Reshaping a nanobody against an antitoxin VbhA domain-containing protein

The site on this antitoxin VbhA domain-containing protein posed a problem of mixed chemistry. Its helices and loops set aliphatic and aromatic side chains beside charged and amide groups, so a binder had to cover nonpolar surface while accommodating polar neighbours. Every structure and every effect on binding described here was computed rather than measured.

Target sequence: MAYEPCRYAQRWPELFESLDDDQKQRVSDALANNRLEGWEPQRDDVADLADREAGRIDTAEYIRRTMSKVTGGDPV

Starting nanobody: EVQLVESGGGLVQAGGSLRLSCAASGSISGVLINGWYRQAPGKQRVVVASILSDGDAVYSNSVKGRFTISRDNAKNTVYLQMNSLKPEDTAVYYCWLLFFGGRQYWGQGTQVTVSS

Residues were numbered sequentially along each chain, not by an antibody scheme. Each mutant was made from the current lead, the best nanobody so far, and only improvements were carried forward.

Leu52→Arg with Gly101→Ser gave a loss in predicted binding relative to the starting design. Binder Leu52, in CDR2, had rested against target Arg52, Thr59, Tyr62 and Ile63, while Gly101 in CDR3 grazed target Trp39. The mutant could not be placed reliably. A positive charge may have suited that largely nonpolar patch and its arginine poorly, though neither mutation was tested alone.

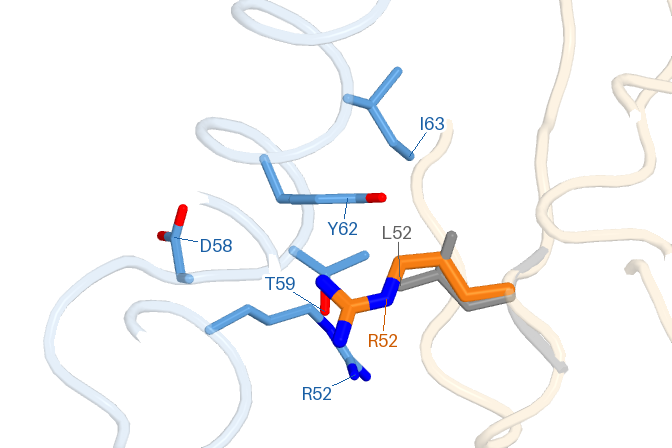
Leu52→Arg on the earlier pose, with the old side chain gray, the new one orange, and target residues including Arg52, Tyr62 and Ile63 blue. Each close-up shows one of several predicted models, with close polar atoms joined by dashes; only those that persist from model to model count as bonds in the text.

Relative to the current lead, Ser29→Ala made the modelled interaction neither stronger nor weaker. Both side chains at this CDR1 position only brushed target Asn33, suggesting that the hydroxyl contributed little.

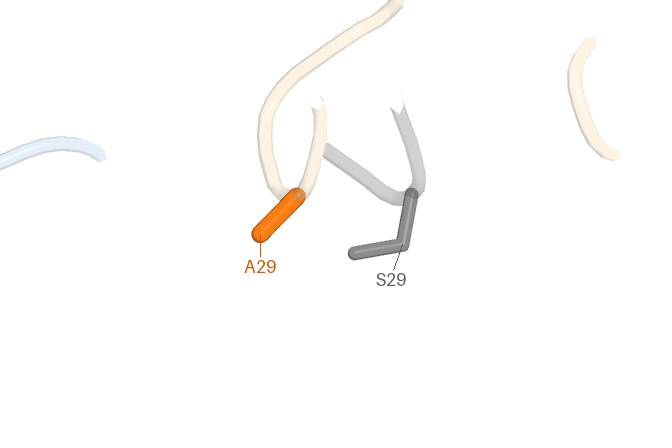
Ser29→Ala, with no target residue near enough to draw.

After Leu32→Phe, Asp56→Tyr and Val58→Thr, the nanobody was predicted to bind more loosely. Binder Leu32 had touched target Tyr62, and binder Val58 had covered target Thr59, Ala60 and Ile63. Binder Asp56 had made a salt bridge to target Arg52 and a hydrogen bond to target Thr59. No dependable pose emerged to show which change mattered.

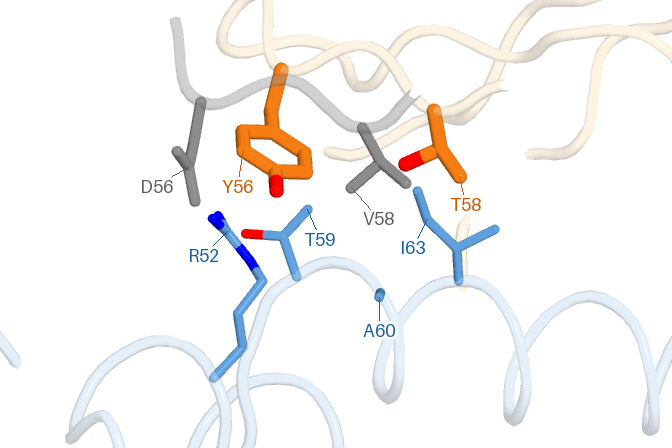
Asp56→Tyr and Val58→Thr with target Arg52, Thr59, Ala60 and Ile63.

For Asp54→Asn with Gly101→Pro, computed binding was on a par with the current lead. Binder position 54 gave up its salt bridge to target Arg52, while the proline met target Trp39, Lys69 and Val70. The pose shifted, and binder Phe100 traded target Asn34 for Glu37. Gains and losses may have cancelled.

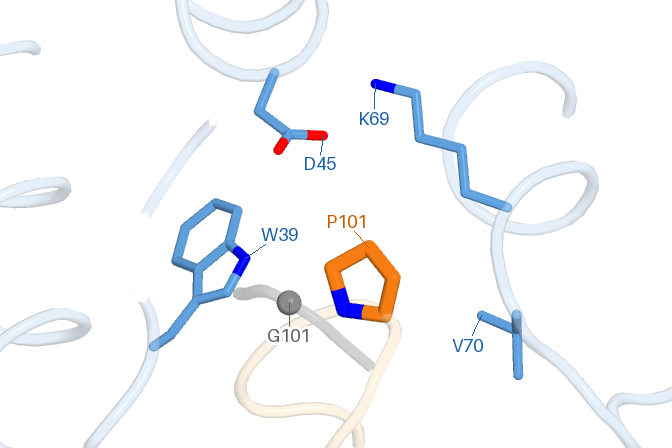
Gly101→Pro with target Trp39, Asp45, Lys69 and Val70.

Together, Leu32→Asn, Asp54→Leu and Val58→Ala made the predicted interaction stronger. Binder Asn32 stayed against target Tyr62 and added a hydrogen bond to it. Binder Leu54 exchanged the salt bridge for packing against target Arg26, Leu49, Arg52 and Glu53, plausibly because long charged side chains also offer nonpolar stems. The smaller binder Ala58 kept only light contact, and neighbouring Asp56 lost its hydrogen bond to target Thr59. All three mutations entered the current lead.

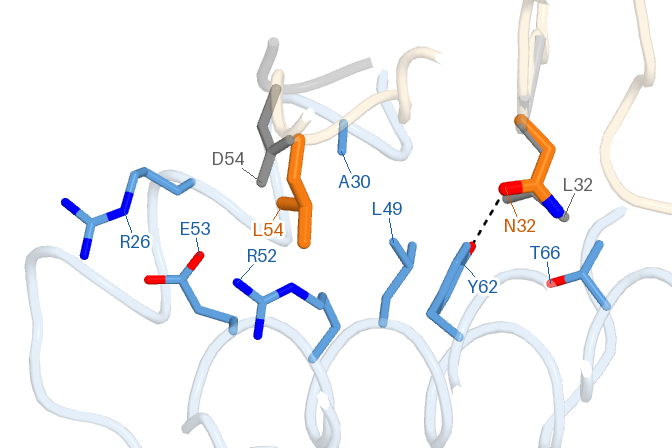
Asp54→Leu and Leu32→Asn with target Arg26, Leu49, Arg52, Glu53 and Tyr62.

After Ser27→Gly, Asn32→Tyr and Ser53→Asn, the nanobody was expected to bind far more loosely. Binder Ser27 had skimmed target Leu36, and binder Ser53 had sat against target Ala30. Replacing the amide that bonded to target Tyr62 with a bulky ring may have hurt, but the mutant's pose was too uncertain to tell.

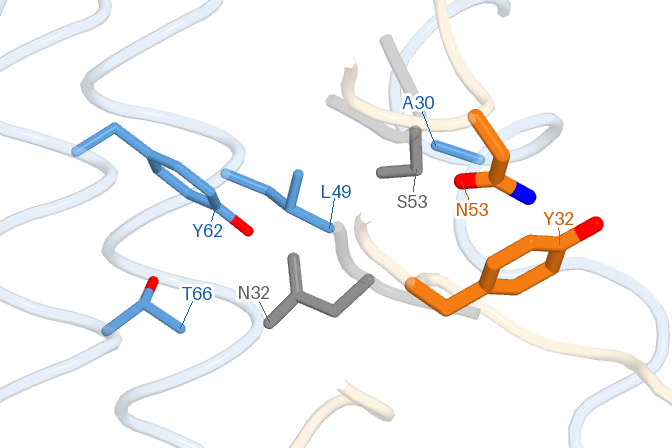
Asn32→Tyr and Ser53→Asn on the earlier pose, with target Ala30, Leu49, Tyr62 and Thr66.

The mutant carrying Ser53→Asn, Leu98→Ile and Phe99→Leu showed a loss in modelled binding. Binder Asn53 still met target Ala30, and binder Ile98 reached target Thr66 and Met67 as well as Val70. Binder Leu99, however, lost the phenylalanine's hold on target Leu36 and Trp39, which perhaps outweighed the contacts gained.

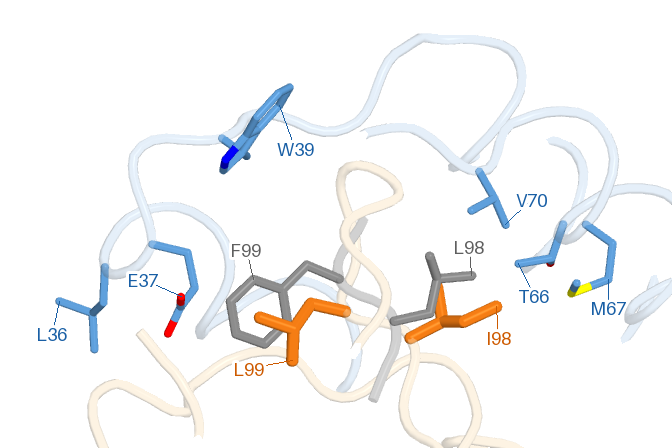
Leu98→Ile and Phe99→Leu with target Leu36, Trp39, Thr66, Met67 and Val70.

Against the current lead, Leu54→Asp, Ala58→Val and Gly102→Thr left the computed interaction about as strong. The reversions restored the salt bridge to target Arg52 and the packing around target Ala60, while the threonine grazed target Lys69 and Val70. The two CDR2 arrangements therefore seemed comparable, hinting that binder Asn32 had mattered in the earlier gain without isolating it.

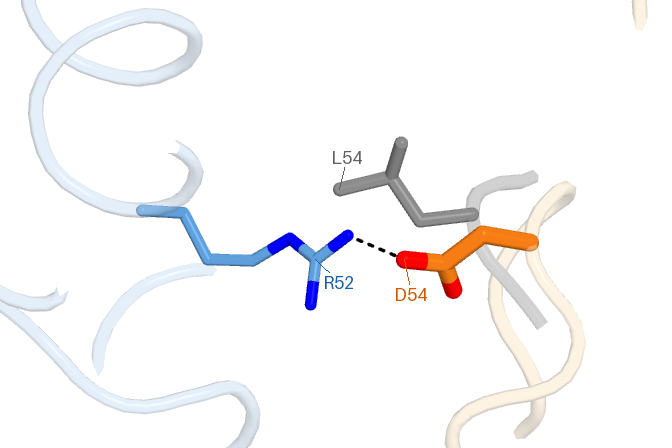
Leu54→Asp with target Arg52.

After Asp56→Tyr alone, the nanobody was predicted to bind tighter. The salt bridge disappeared, but the ring lay against target Arg52 and the tyrosine hydrogen-bonded to target Glu53. An aromatic face with a polar tip apparently served these opposite charges better than a carboxylate. Binder Leu54 also gained target Val27, while binder Phe100 lost target Leu31 and Pro41. Tyr56 joined the current lead, showing that a useful mutation could lie hidden in a losing combination.

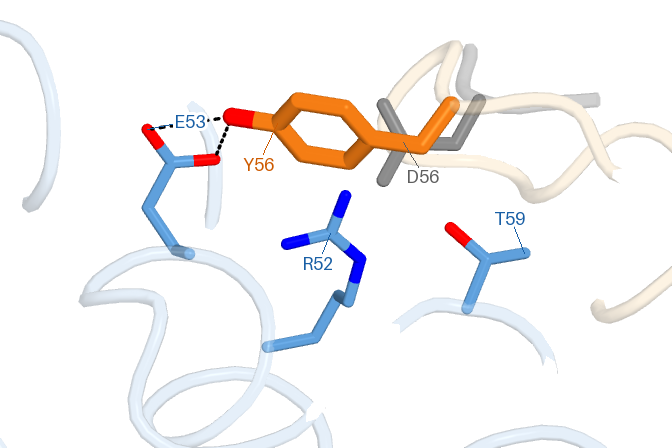
Asp56→Tyr with target Arg52, Glu53 and Thr59.

For Ser29→Tyr with Gly101→Ala, predicted binding matched the current lead. The tyrosine settled against target Asn33 and the alanine against target Trp39, yet the closer contact brought no evident benefit.

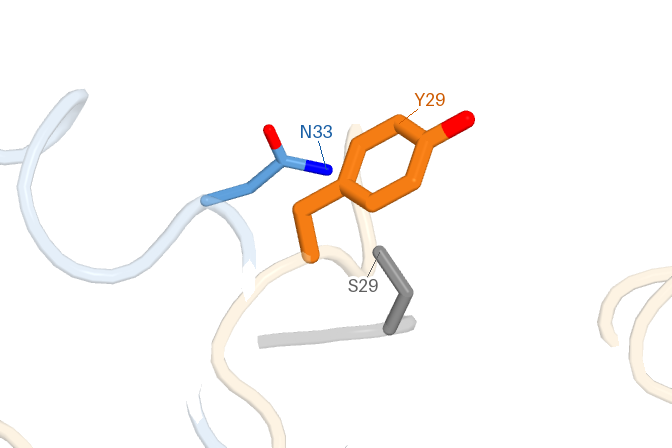
Ser29→Tyr with target Asn33.

Leu52→Ile, Phe99→Tyr and Phe100→Met made the modelled interaction stronger. Binder Ile52 kept target Thr59, Tyr62 and Ile63 but released Arg52. Binder Tyr99 reached target Leu36, whereas the phenylalanine had no stable contact in the current lead. Binder Met100 retained target Trp39 but lost Asn34 and Leu49. These mixed changes did not clearly explain the gain, and all three mutations were carried forward.

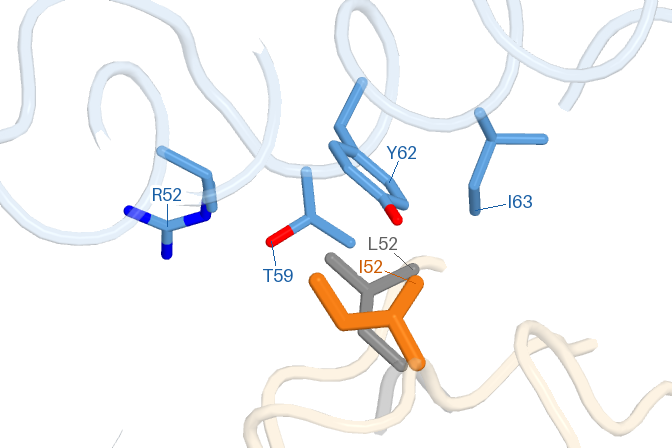
Leu52→Ile with target Arg52, Thr59, Tyr62 and Ile63.

After Gly101→Asn, the nanobody was expected to bind as before. The asparagine leaned on target Trp39, binder Met100 reached target Asp45, and binder Arg103 formed a salt bridge with target Glu37. The cost of stripping water from polar groups may have offset these additions.

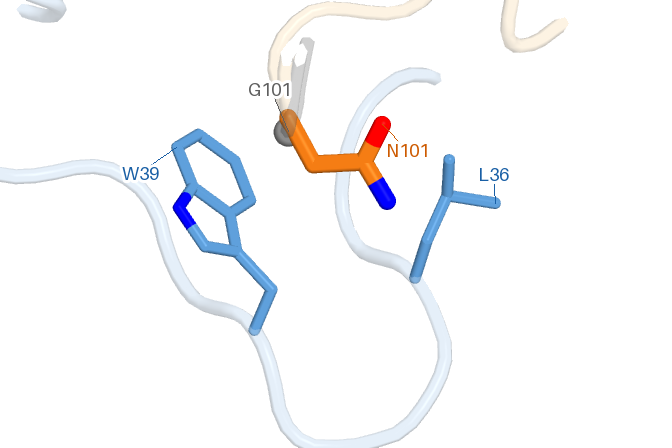
Gly101→Asn with target Leu36 and Trp39.

Leu54→Phe with Tyr56→Pro produced a large loss in computed binding, and no trustworthy pose. Binder Leu54 had nestled among target Arg26, Val27, Leu49, Arg52 and Glu53, where phenylalanine may have been too bulky. Proline removed the ring and hydroxyl that engaged target Arg52 and Glu53, and could also have distorted CDR2.

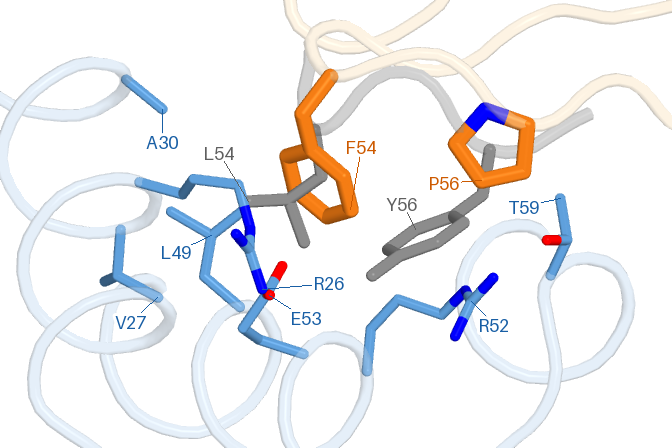
Leu54→Phe and Tyr56→Pro with target Arg26, Val27, Leu49, Arg52 and Glu53.

Relative to the current lead, Leu54→Glu made the predicted interaction far weaker. Of the leucine's packing partners only target Leu49 remained, and the new carboxylate sat near target Glu53. Lost packing and charge repulsion were the likely causes. Aspartate had been tolerated here, perhaps because it was shorter and paired with target Arg52 in a different CDR2 background.

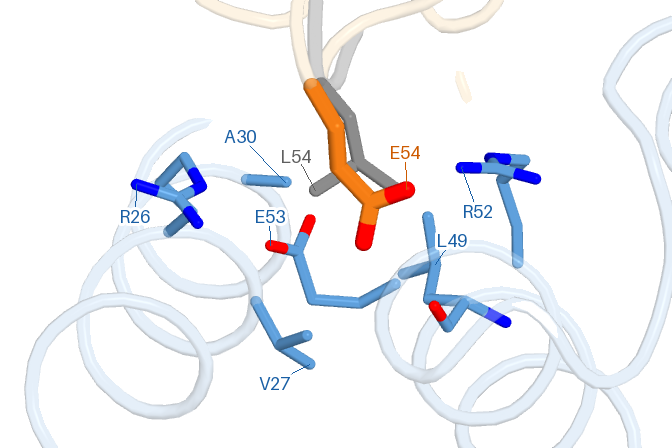
Leu54→Glu with target Val27, Leu49, Arg52 and Glu53.

After Asn32→Gln, Ile52→Asn and Gly102→Phe, the nanobody was predicted to bind much more loosely, and its position on the target was unresolved. Glutamine may have disturbed the hydrogen bond to target Tyr62, and asparagine was probably a poor substitute for isoleucine against target Tyr62 and Ile63. Phenylalanine also added bulk where glycine had only brushed target Val70.

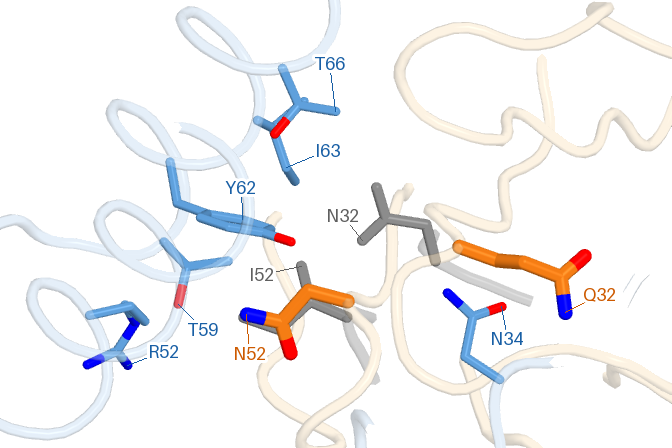
Ile52→Asn and Asn32→Gln with target Asn34, Thr59, Tyr62 and Ile63.

For Gly30→Arg with Gly101→Asn, the result was a gain in modelled binding, and both were kept. Where glycine had grazed target Asn33, binder Arg30 lay along it and hydrogen-bonded to the backbone of target Arg35. Binder Asn101 met target Leu36 and Trp39, while binder Asn32 and Ser53 gained hydrogen bonds to target Asn34. Since Gly101→Asn alone had been neutral, the arginine probably drove the gain, by itself or in partnership with it.

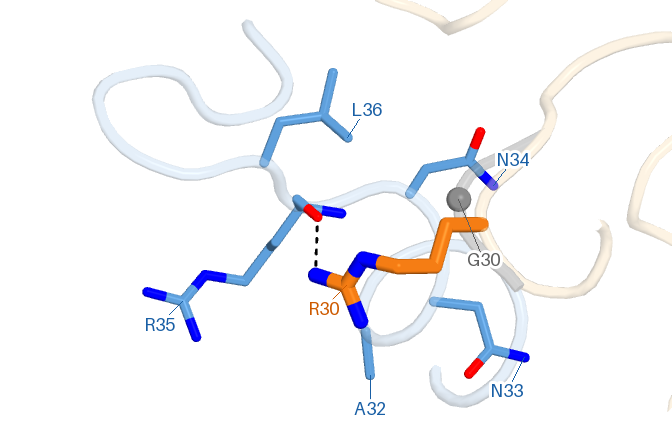
Gly30→Arg with target Asn33, Asn34, Arg35 and Leu36.

That mutant was the best design overall, with a confidently modelled interface and far better predicted binding than the start. It carried Gly30→Arg, Leu32→Asn, Leu52→Ile, Asp54→Leu, Asp56→Tyr, Val58→Ala, Phe99→Tyr, Phe100→Met and Gly101→Asn.

Final nanobody: EVQLVESGGGLVQAGGSLRLSCAASGSISRVNINGWYRQAPGKQRVVVASIISLGYAAYSNSVKGRFTISRDNAKNTVYLQMNSLKPEDTAVYYCWLLYMNGRQYWGQGTQVTVSS

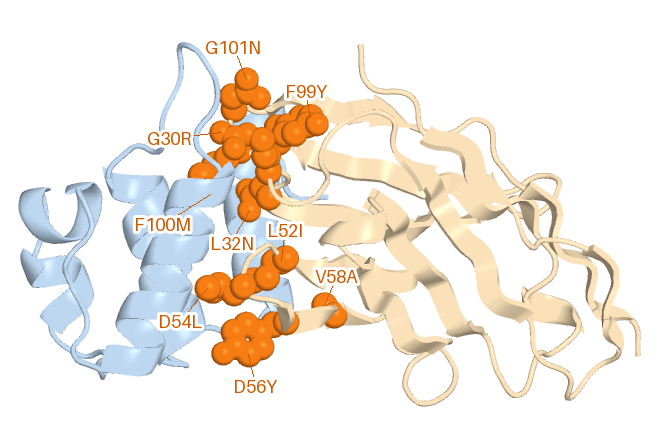
The final complex, with the target pale blue, the binder pale orange and the changed side chains as orange spheres.

The predictions favored aliphatic side chains against the target's helices, with binder Ile33 and Ile52 on target Tyr62 and Ile63, and binder Leu54 near target Val27 and Leu49. Binder Trp96 and Leu98 covered target Met67 and Val70. At binder position 56, they preferred a tyrosine spanning target Arg52 and Glu53 to a salt-bridging aspartate. They also favored designs with hydrogen-bonding side chains at binder positions 30, 32 and 53, and with Tyr99, Met100 and Asn101 of CDR3 around target Leu36 and Trp39.

The clearest thing to avoid, by these predictions, was glutamate at binder position 54. Polar or charged residues at binder position 52, aromatic rings at 32, asparagine at 53, and phenylalanine at 54 with proline at 56 were also disfavored, although that evidence came only from combined mutations.